Designing an antibody Fv against an ArsR family transcriptional regulator

The target, an ArsR family transcriptional regulator from Gammaproteobacteria: MFALKGVLRADTQEKILIYLLTRESGYGSEIAAFYSVAVNPVQKQLARLESDGVVVSHLVGKVRVFQLNPRYPFLEPLKLLLKAALNAYPPALSQALLIKRTRPRQAGKPLVAARTTEE

The starting Fv, with its heavy chain (HC) and light chain (LC) each numbered sequentially: VH: QVQLVQSGAEVKKPGSSVKVSCKASGGTLSGDIVHWVRQAPGQGLEWMGIIYFGDGSAYYNQRFKGRVTITADESTSTAYMELSSLRSEDTAVYYCARQDNGDSSYADMDVWGQGTLVTVSS VL: DIVMTQTPLSLSVTPGQPASISCRSSQSLDDDGLDGFLHWYLQKPGQSPQLLIYEDSNRFSGVPDRFSGSGSGTDFTLKISRVEAEDVGVYYCMQRLQIPVTFGQGTKLEIK

Predicted structure:
Amino acid sequence: MFALKGVLRADTQEKILIYLLTRESGYGSEIAAFYSVAVNPVQKQLARLESDGVVVSHLVGKVRVFQLNPRYPFLEPLKLLLKAALNAYPPALSQALLIKRTRPRQAGKPLVAARTTEE
Amino acid sequence: QVQLVQSGAEVKKPGSSVKVSCKASGGTLSGDIVHWVRQAPGQGLEWMGIIYFGDGSAYYNQRFKGRVTITADESTSTAYMELSSLRSEDTAVYYCARQDNGDSSYADMDVWGQGTLVTVSS
Amino acid sequence: DIVMTQTPLSLSVTPGQPASISCRSSQSLDDDGLDGFLHWYLQKPGQSPQLLIYEDSNRFSGVPDRFSGSGSGTDFTLKISRVEAEDVGVYYCMQRLQIPVTFGQGTKLEIK
Repeated sequence: MFALKGVLRADTQEKILIYLLTRESGYGSEIAAFYSVAVNPVQKQLARLESDGVVVSHLVGKVRVFQLNPRYPFLEPLKLLLKAALNAYPPALSQALLIKRTRPRQAGKPLVAARTTEE
Repeated sequence: QVQLVQSGAEVKKPGSSVKVSCKASGGTLSGDIVHWVRQAPGQGLEWMGIIYFGDGSAYYNQRFKGRVTITADESTSTAYMELSSLRSEDTAVYYCARQDNGDSSYADMDVWGQGTLVTVSS
Repeated sequence: DIVMTQTPLSLSVTPGQPASISCRSSQSLDDDGLDGFLHWYLQKPGQSPQLLIYEDSNRFSGVPDRFSGSGSGTDFTLKISRVEAEDVGVYYCMQRLQIPVTFGQGTKLEIK
């Protein structure tokens, strides 16, 4: 039986988990905007991570805000893995993720510029 | 129930710009995504870009190559699309459509504005 | 970009008969074993498009159960079990897996 189902299966999954580690919380479109990716894959991954007990959510106004599940049995090993991955990222990405620990960034551009050709 | 109300039809000369507005009524666009889609006469739907109301980030179809600017005013729940350097082939109906980022919806473009006809002629 | 190809482009149906519209994507609409990135819209004459089917197969609120969506990977189908006069219009598929968002060319449904 696998105990780490859903961990490191796809880039979208890693993006979500890293975002929630560094920003503490987030909702689907906010996370997608930060990484300049389509929102539907992010929402689907968030739903699956919640179903698997890795994240939890609650409503704030009309949006569903997610965070890492504090009762997830493997939370501390997961955080260590994610921190190791974060330390391997390009400095610009790591800095963009880390600059606002007390309040999520609500304005400004994602790390990847809007005018890049894709990605 | 949210409705999207767009600004009225416009007639423009080639080389000018147009700015179409899209305002939410009966609700808010806070945290939502708004798409802009156009339809030339007798043609299919063409996606122009999106804006994320949460942080104002916008992404564009590269076919428009910097001619499109999409903005939002979160305080009035209004999105804007500006198309510059207009050509006759930009004659179309321009739609806004939202993606609800709320509790119970994974539907995309579930609410559409009524459309804004922009006619580009000399 | 993901190219969405619809067939047929035009369909003429006697009322009460079934209709079937195909949508094929240039690449699989799958992400890490997740699906549900294909949506269907109807644009009735003189109207804005309206959502019919979201996430491959879910009927949107108020859509009659004679409409059904199915498919996976690169091949998707919209079926109307019994066409009614109100079903006239142009049907579009749309993928939401990647930016840019892309639509099929549209399938015009007419009553014979």

All structures and binding effects described here are computed predictions, not measurements.

The binder bearing HC Gly102Ser + HC Asp103Glu is predicted to stick to the target about as well as the starting design. In CDR-H3, HC position 102 only grazes target Lys62 either way. The longer glutamate keeps the salt bridge to target Arg64 but gives up packing on Leu59 and a backbone hydrogen bond with Lys62, suggesting that charge matters more than exact fit. The start remains the running best.

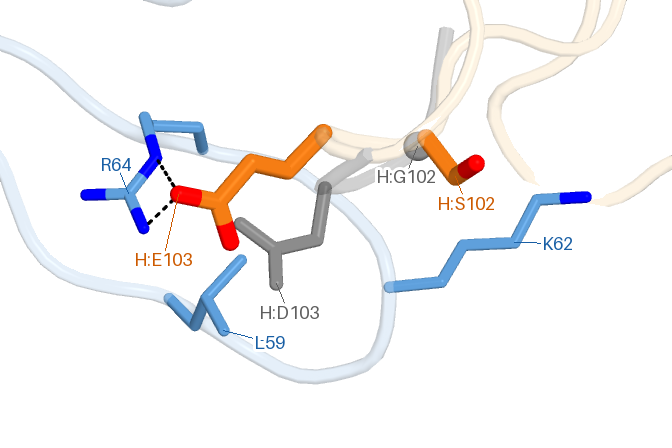
HC Gly102Ser + HC Asp103Glu, with old side chains gray, new ones orange, and target Leu59, Lys62 and Arg64 blue. Only one of the repeated predictions is pictured each time, with dashes for its possible hydrogen bonds; the discussion ignores those that don't recur across predictions.

If we introduce HC Tyr52Phe + LC Arg96Asn, we see far tighter predicted binding. Without its hydroxyl, the CDR-H2 ring still rests on target Ser29 and Ala33 and adds Val39. In CDR-L3, asparagine keeps the packing on target Asn40 and adds a hydrogen bond, while removing a positive charge near a basic surface. Either change could explain the gain, and both are carried forward.

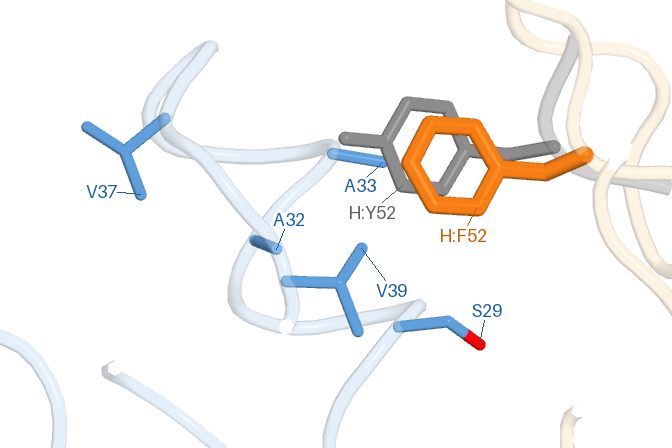
HC Tyr52Phe with target Ser29, Ala33 and Val39.

The HC Asp55Ser + LC Asp31Glu mutant is expected to bind worse than the running best. These CDR-H2 and CDR-L1 positions only skim the target, near Ala33 and Thr12 respectively, and HC Thr28 even gains a hydrogen bond to target Lys62. The contacts do not explain the decline, and the pair is dropped.

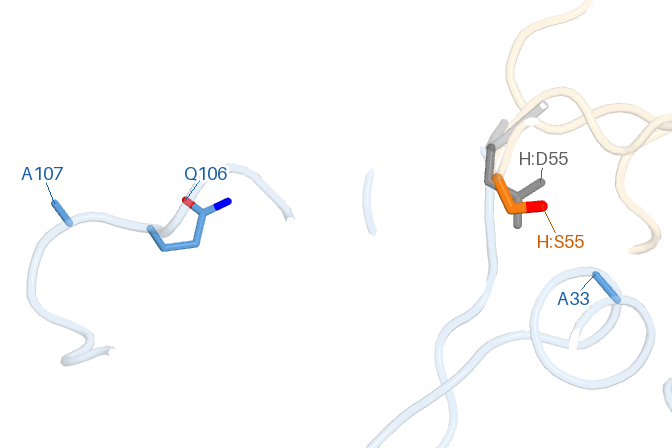
HC Asp55Ser with target Ala33, Gln106 and Ala107.

When LC Asp32Asn + LC Leu34Ile is introduced into the running best, predicted binding declines. In CDR-L1, isoleucine touches the same target residues as leucine: Lys44, Gln45 and Arg48. Neutral asparagine hydrogen-bonds to the backbone of target Arg9 but forfeits the salt bridge to Arg48, a plausible cause of the loss. LC Asp35 also loses its bond to target Lys44. Neither mutation is kept.

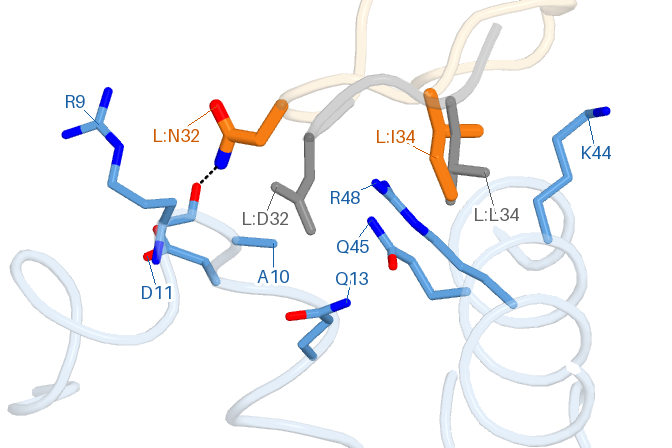
LC Asp32Asn + LC Leu34Ile with target Arg9, Ala10, Lys44, Gln45 and Arg48.

The CDR-H3 pair HC Asp100Ser + HC Gly102Ala weakens modelled binding. Alanine now leans on target Lys62, but serine gives up the salt bridge to that lysine and finds no lasting partner. A methyl contact seems a poor trade for a charge pair, and the running best stands.

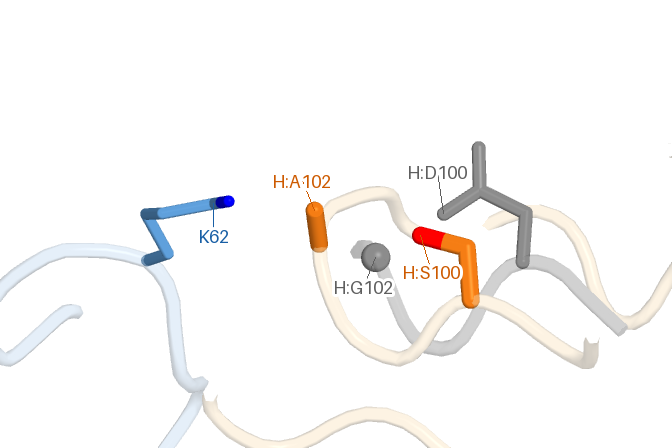
HC Asp100Ser + HC Gly102Ala with target Lys62.

Should HC Phe52Tyr + LC Asp31Glu be adopted, the target is predicted to be held more weakly. Tyrosine trades packing on target Ala33 and Val39 for a hydrogen bond to the Val37 backbone. The binder shifts, and LC Asp32 loses its salt bridge to target Arg48. This nonpolar patch may prefer phenylalanine, although the glutamate, still only in glancing contact, could share the blame. Both are set aside.

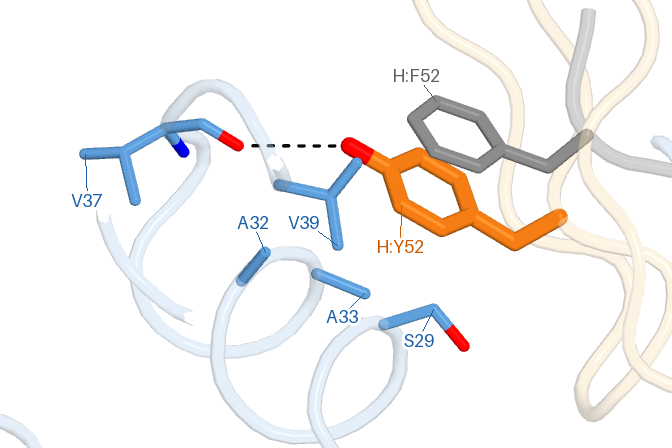
HC Phe52Tyr with target Ser29, Ala33, Val37 and Val39.

The binder bearing HC Ile33Ala + HC Ser57Arg is computed to stick worse than the running best. In CDR-H1, alanine appears too short to reach target Ser29 and Val39 as isoleucine does. The CDR-H2 arginine settles against target Ala33, which HC Phe52 lets go of. The binder moves and loses its salt bridges to target Lys62. We keep neither change.

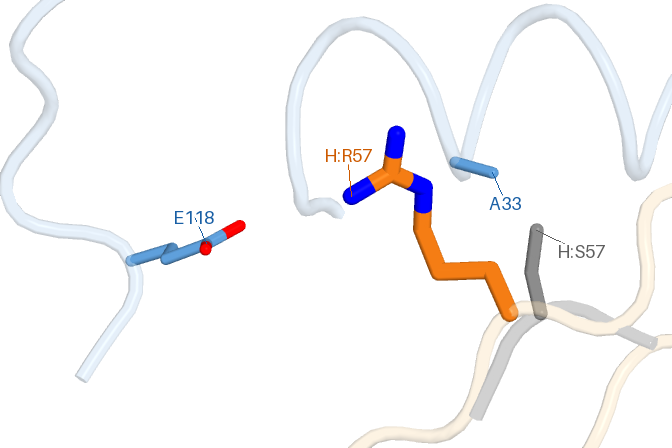
HC Ser57Arg with target Ala33 and Glu118.

If we introduce HC Gly54Pro + HC Asn101Gly, predicted binding tightens. In CDR-H2, proline lies against target Tyr27, Ser29 and Glu30, whereas glycine offered almost no contact. In CDR-H3, asparagine's hydrogen bonds to target Ser29 and Gln43 give way to backbone bonding with Ser29, perhaps because glycine allows a closer approach. The binder resettles, gaining CDR-H1 backbone bonds to target Ser29 and Lys62 while losing the HC Asp100 salt bridge. Both mutations join the running best, with their separate contributions unknown.

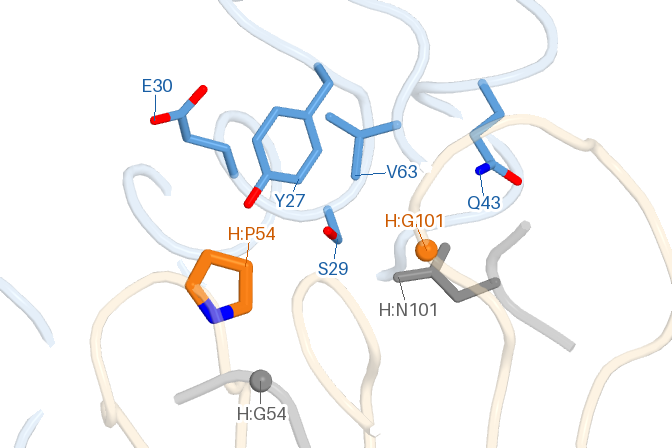
HC Gly54Pro + HC Asn101Gly with target Tyr27, Ser29, Glu30 and Gln43.

The HC Asp108Tyr + LC Asn96Thr mutant is expected to bind worse. Threonine preserves the hydrogen bond and packing with target Asn40, while the CDR-H3 tyrosine loses aspartate's faint contact with it. The cost may be indirect, since the CDR-H1 backbone bonds to target Ser29 and Lys62 disappear. The pair is discarded.

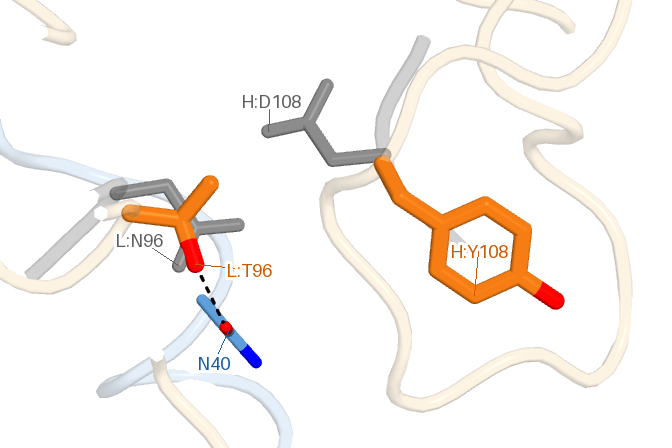
HC Asp108Tyr + LC Asn96Thr with target Asn40.

When HC Asp55Ser + HC Gly102Ser is introduced, modelled binding declines. HC position 55 stays peripheral. HC Ser102 contacts target Gln43 and Lys62 but lacks glycine's backbone bond with Arg64, and HC Pro54 comes away from its patch. A side chain here may disturb the close fit of the loops, so the running best is unchanged.

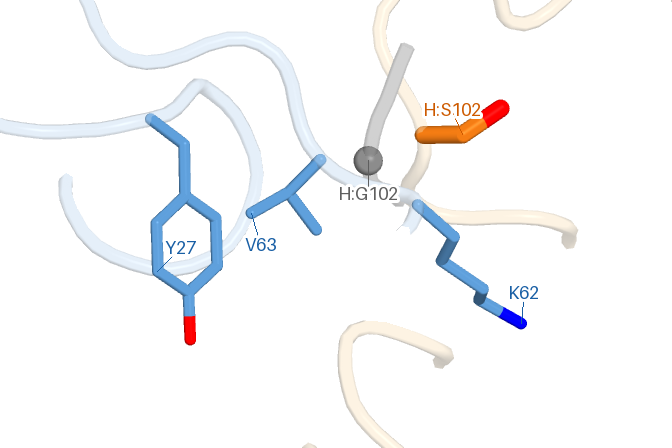
HC Gly102Ser with target Tyr27, Lys62 and Val63.

The CDR-H1 and CDR-H3 pair HC Gly31Tyr + HC Asp103Glu leaves predicted binding about as it is. Tyrosine keeps the backbone bond to target Ser29 and adds packing on Tyr27, Lys62 and Val63, but CDR-H1 loses its polar links to Lys62. Glutamate exchanges the salt bridge with target Arg64 for a backbone bond to Gln43. Gains and losses seem to cancel, and neither mutation is adopted.

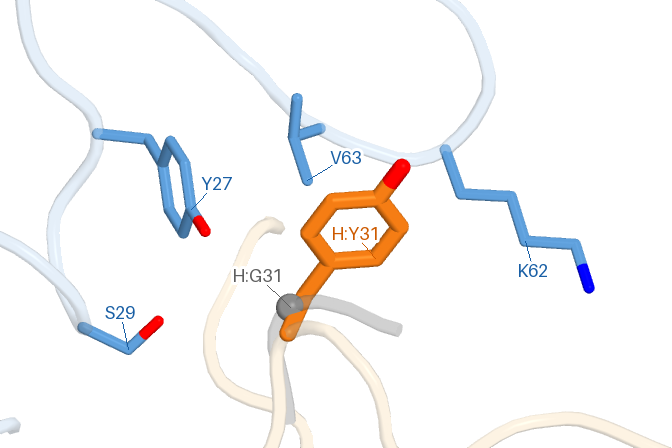
HC Gly31Tyr with target Tyr27, Ser29, Lys62 and Val63.

Should LC Leu34Trp + LC Phe37Trp be adopted, the target is predicted to be held far more weakly. LC Trp37 covers target Asn40, Pro41 and Lys44 as phenylalanine does. LC Trp34 retains target Arg48 but loses Lys44 and Gln45, and nearby LC Asp32 loses its bonds to target Arg9 and Gln45. The bulky rings probably fit poorly against this helix, and both are dropped.

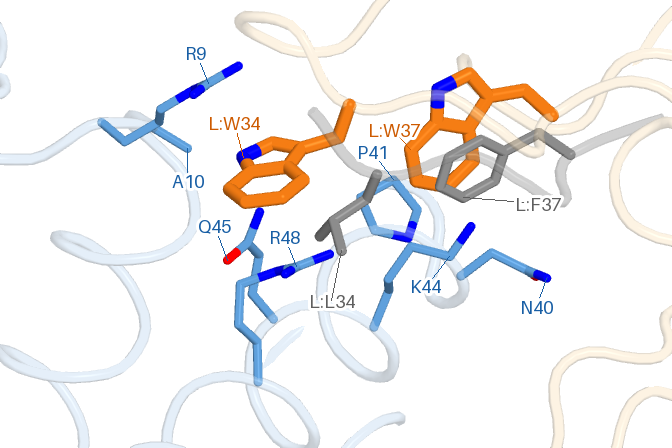
LC Leu34Trp + LC Phe37Trp with target Arg9, Asn40, Pro41, Lys44, Gln45 and Arg48.

The binder bearing LC Asp35Asn + LC Phe37Trp is computed to stick worse than the running best. Tryptophan again keeps the same partners. Asparagine loses the backbone hydrogen bond to target Lys44 and removes a negative charge near it. That may explain the decline, though the larger ring is not cleared. Neither is retained.

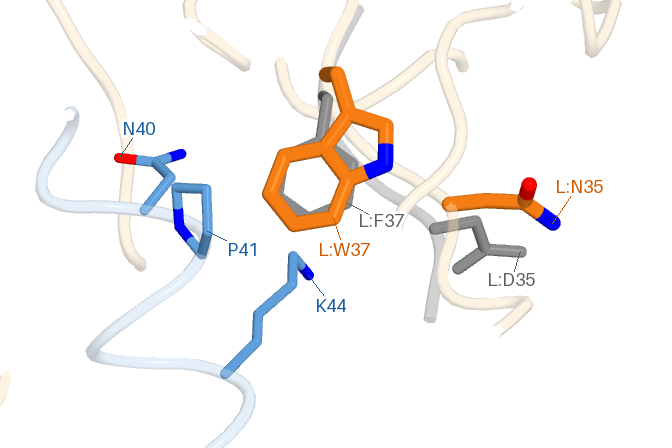
LC Asp35Asn + LC Phe37Trp with target Asn40, Pro41 and Lys44.

If we introduce HC Asp103Glu + HC Ser104Thr, predicted binding is roughly steady. Glutamate sheds the packing on target Leu59 and Arg64 but preserves the Arg64 salt bridge, and threonine loses only a faint touch on target Gln43. Either acid appears acceptable, and we stay with the running best.

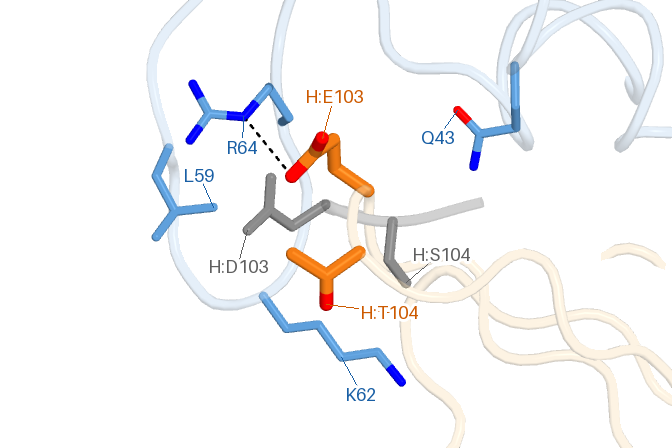
HC Asp103Glu + HC Ser104Thr with target Gln43, Leu59, Lys62 and Arg64.

The HC Pro54Gly + HC Gly102Ser mutant is expected to bind worse. Removing proline undoes its packing on target Tyr27, Ser29 and Glu30, while serine again lacks the backbone bond with target Arg64. The binder shifts, and HC Gly101 loses its bond to the backbone of target Ser29. Either mutation could be responsible, and neither is kept.

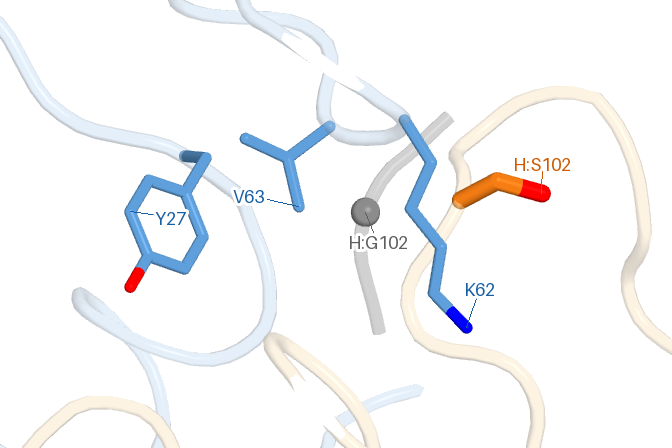
HC Gly102Ser with target Tyr27, Lys62 and Val63.

The best design overall carries HC Tyr52Phe + HC Gly54Pro + HC Asn101Gly + LC Arg96Asn. It is predicted to bind far better than the start, with a confidently modelled interface.

Its sequence: VH: QVQLVQSGAEVKKPGSSVKVSCKASGGTLSGDIVHWVRQAPGQGLEWMGIIFFPDGSAYYNQRFKGRVTITADESTSTAYMELSSLRSEDTAVYYCARQDGGDSSYADMDVWGQGTLVTVSS VL: DIVMTQTPLSLSVTPGQPASISCRSSQSLDDDGLDGFLHWYLQKPGQSPQLLIYEDSNRFSGVPDRFSGSGSGTDFTLKISRVEAEDVGVYYCMQNLQIPVTFGQGTKLEIK

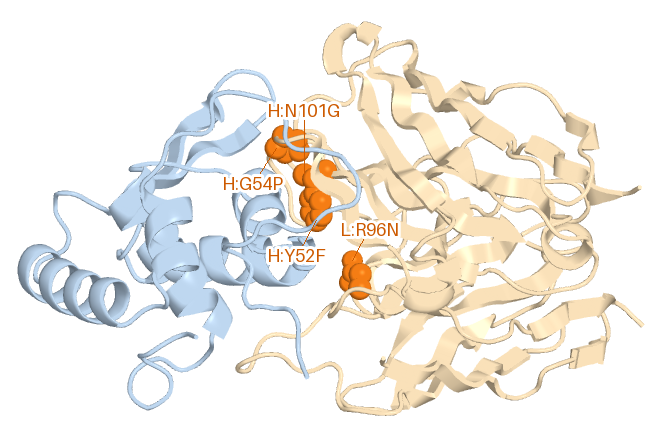
The final complex, with the target pale blue, the binder pale orange, and side chains that differ from the start as orange spheres.

The predictions favor acids facing the target's basic residues: LC Asp32 at Arg9 and Arg48, LC Asp35 and LC Glu55 near Lys44, HC Asp32 at Lys62, and either acid at HC position 103 near Arg64. They favor nonpolar packing by HC Ile33, HC Phe52 and HC Pro54 around target Tyr27, Ser29, Ala33 and Val39, with glycines at HC positions 101 and 102 for backbone hydrogen bonding. Along the target helix from Asn40 to Arg48, they favor polar LC Asn96 and the fit of LC Leu34 and LC Phe37.

Because the mutations come in pairs, preferences at single positions remain inferences. With that caution, the predictions argue against neutralizing the CDR-L1 acids, crowding that loop with tryptophan, shortening HC Ile33, or adding a side chain at HC position 102 in the final design.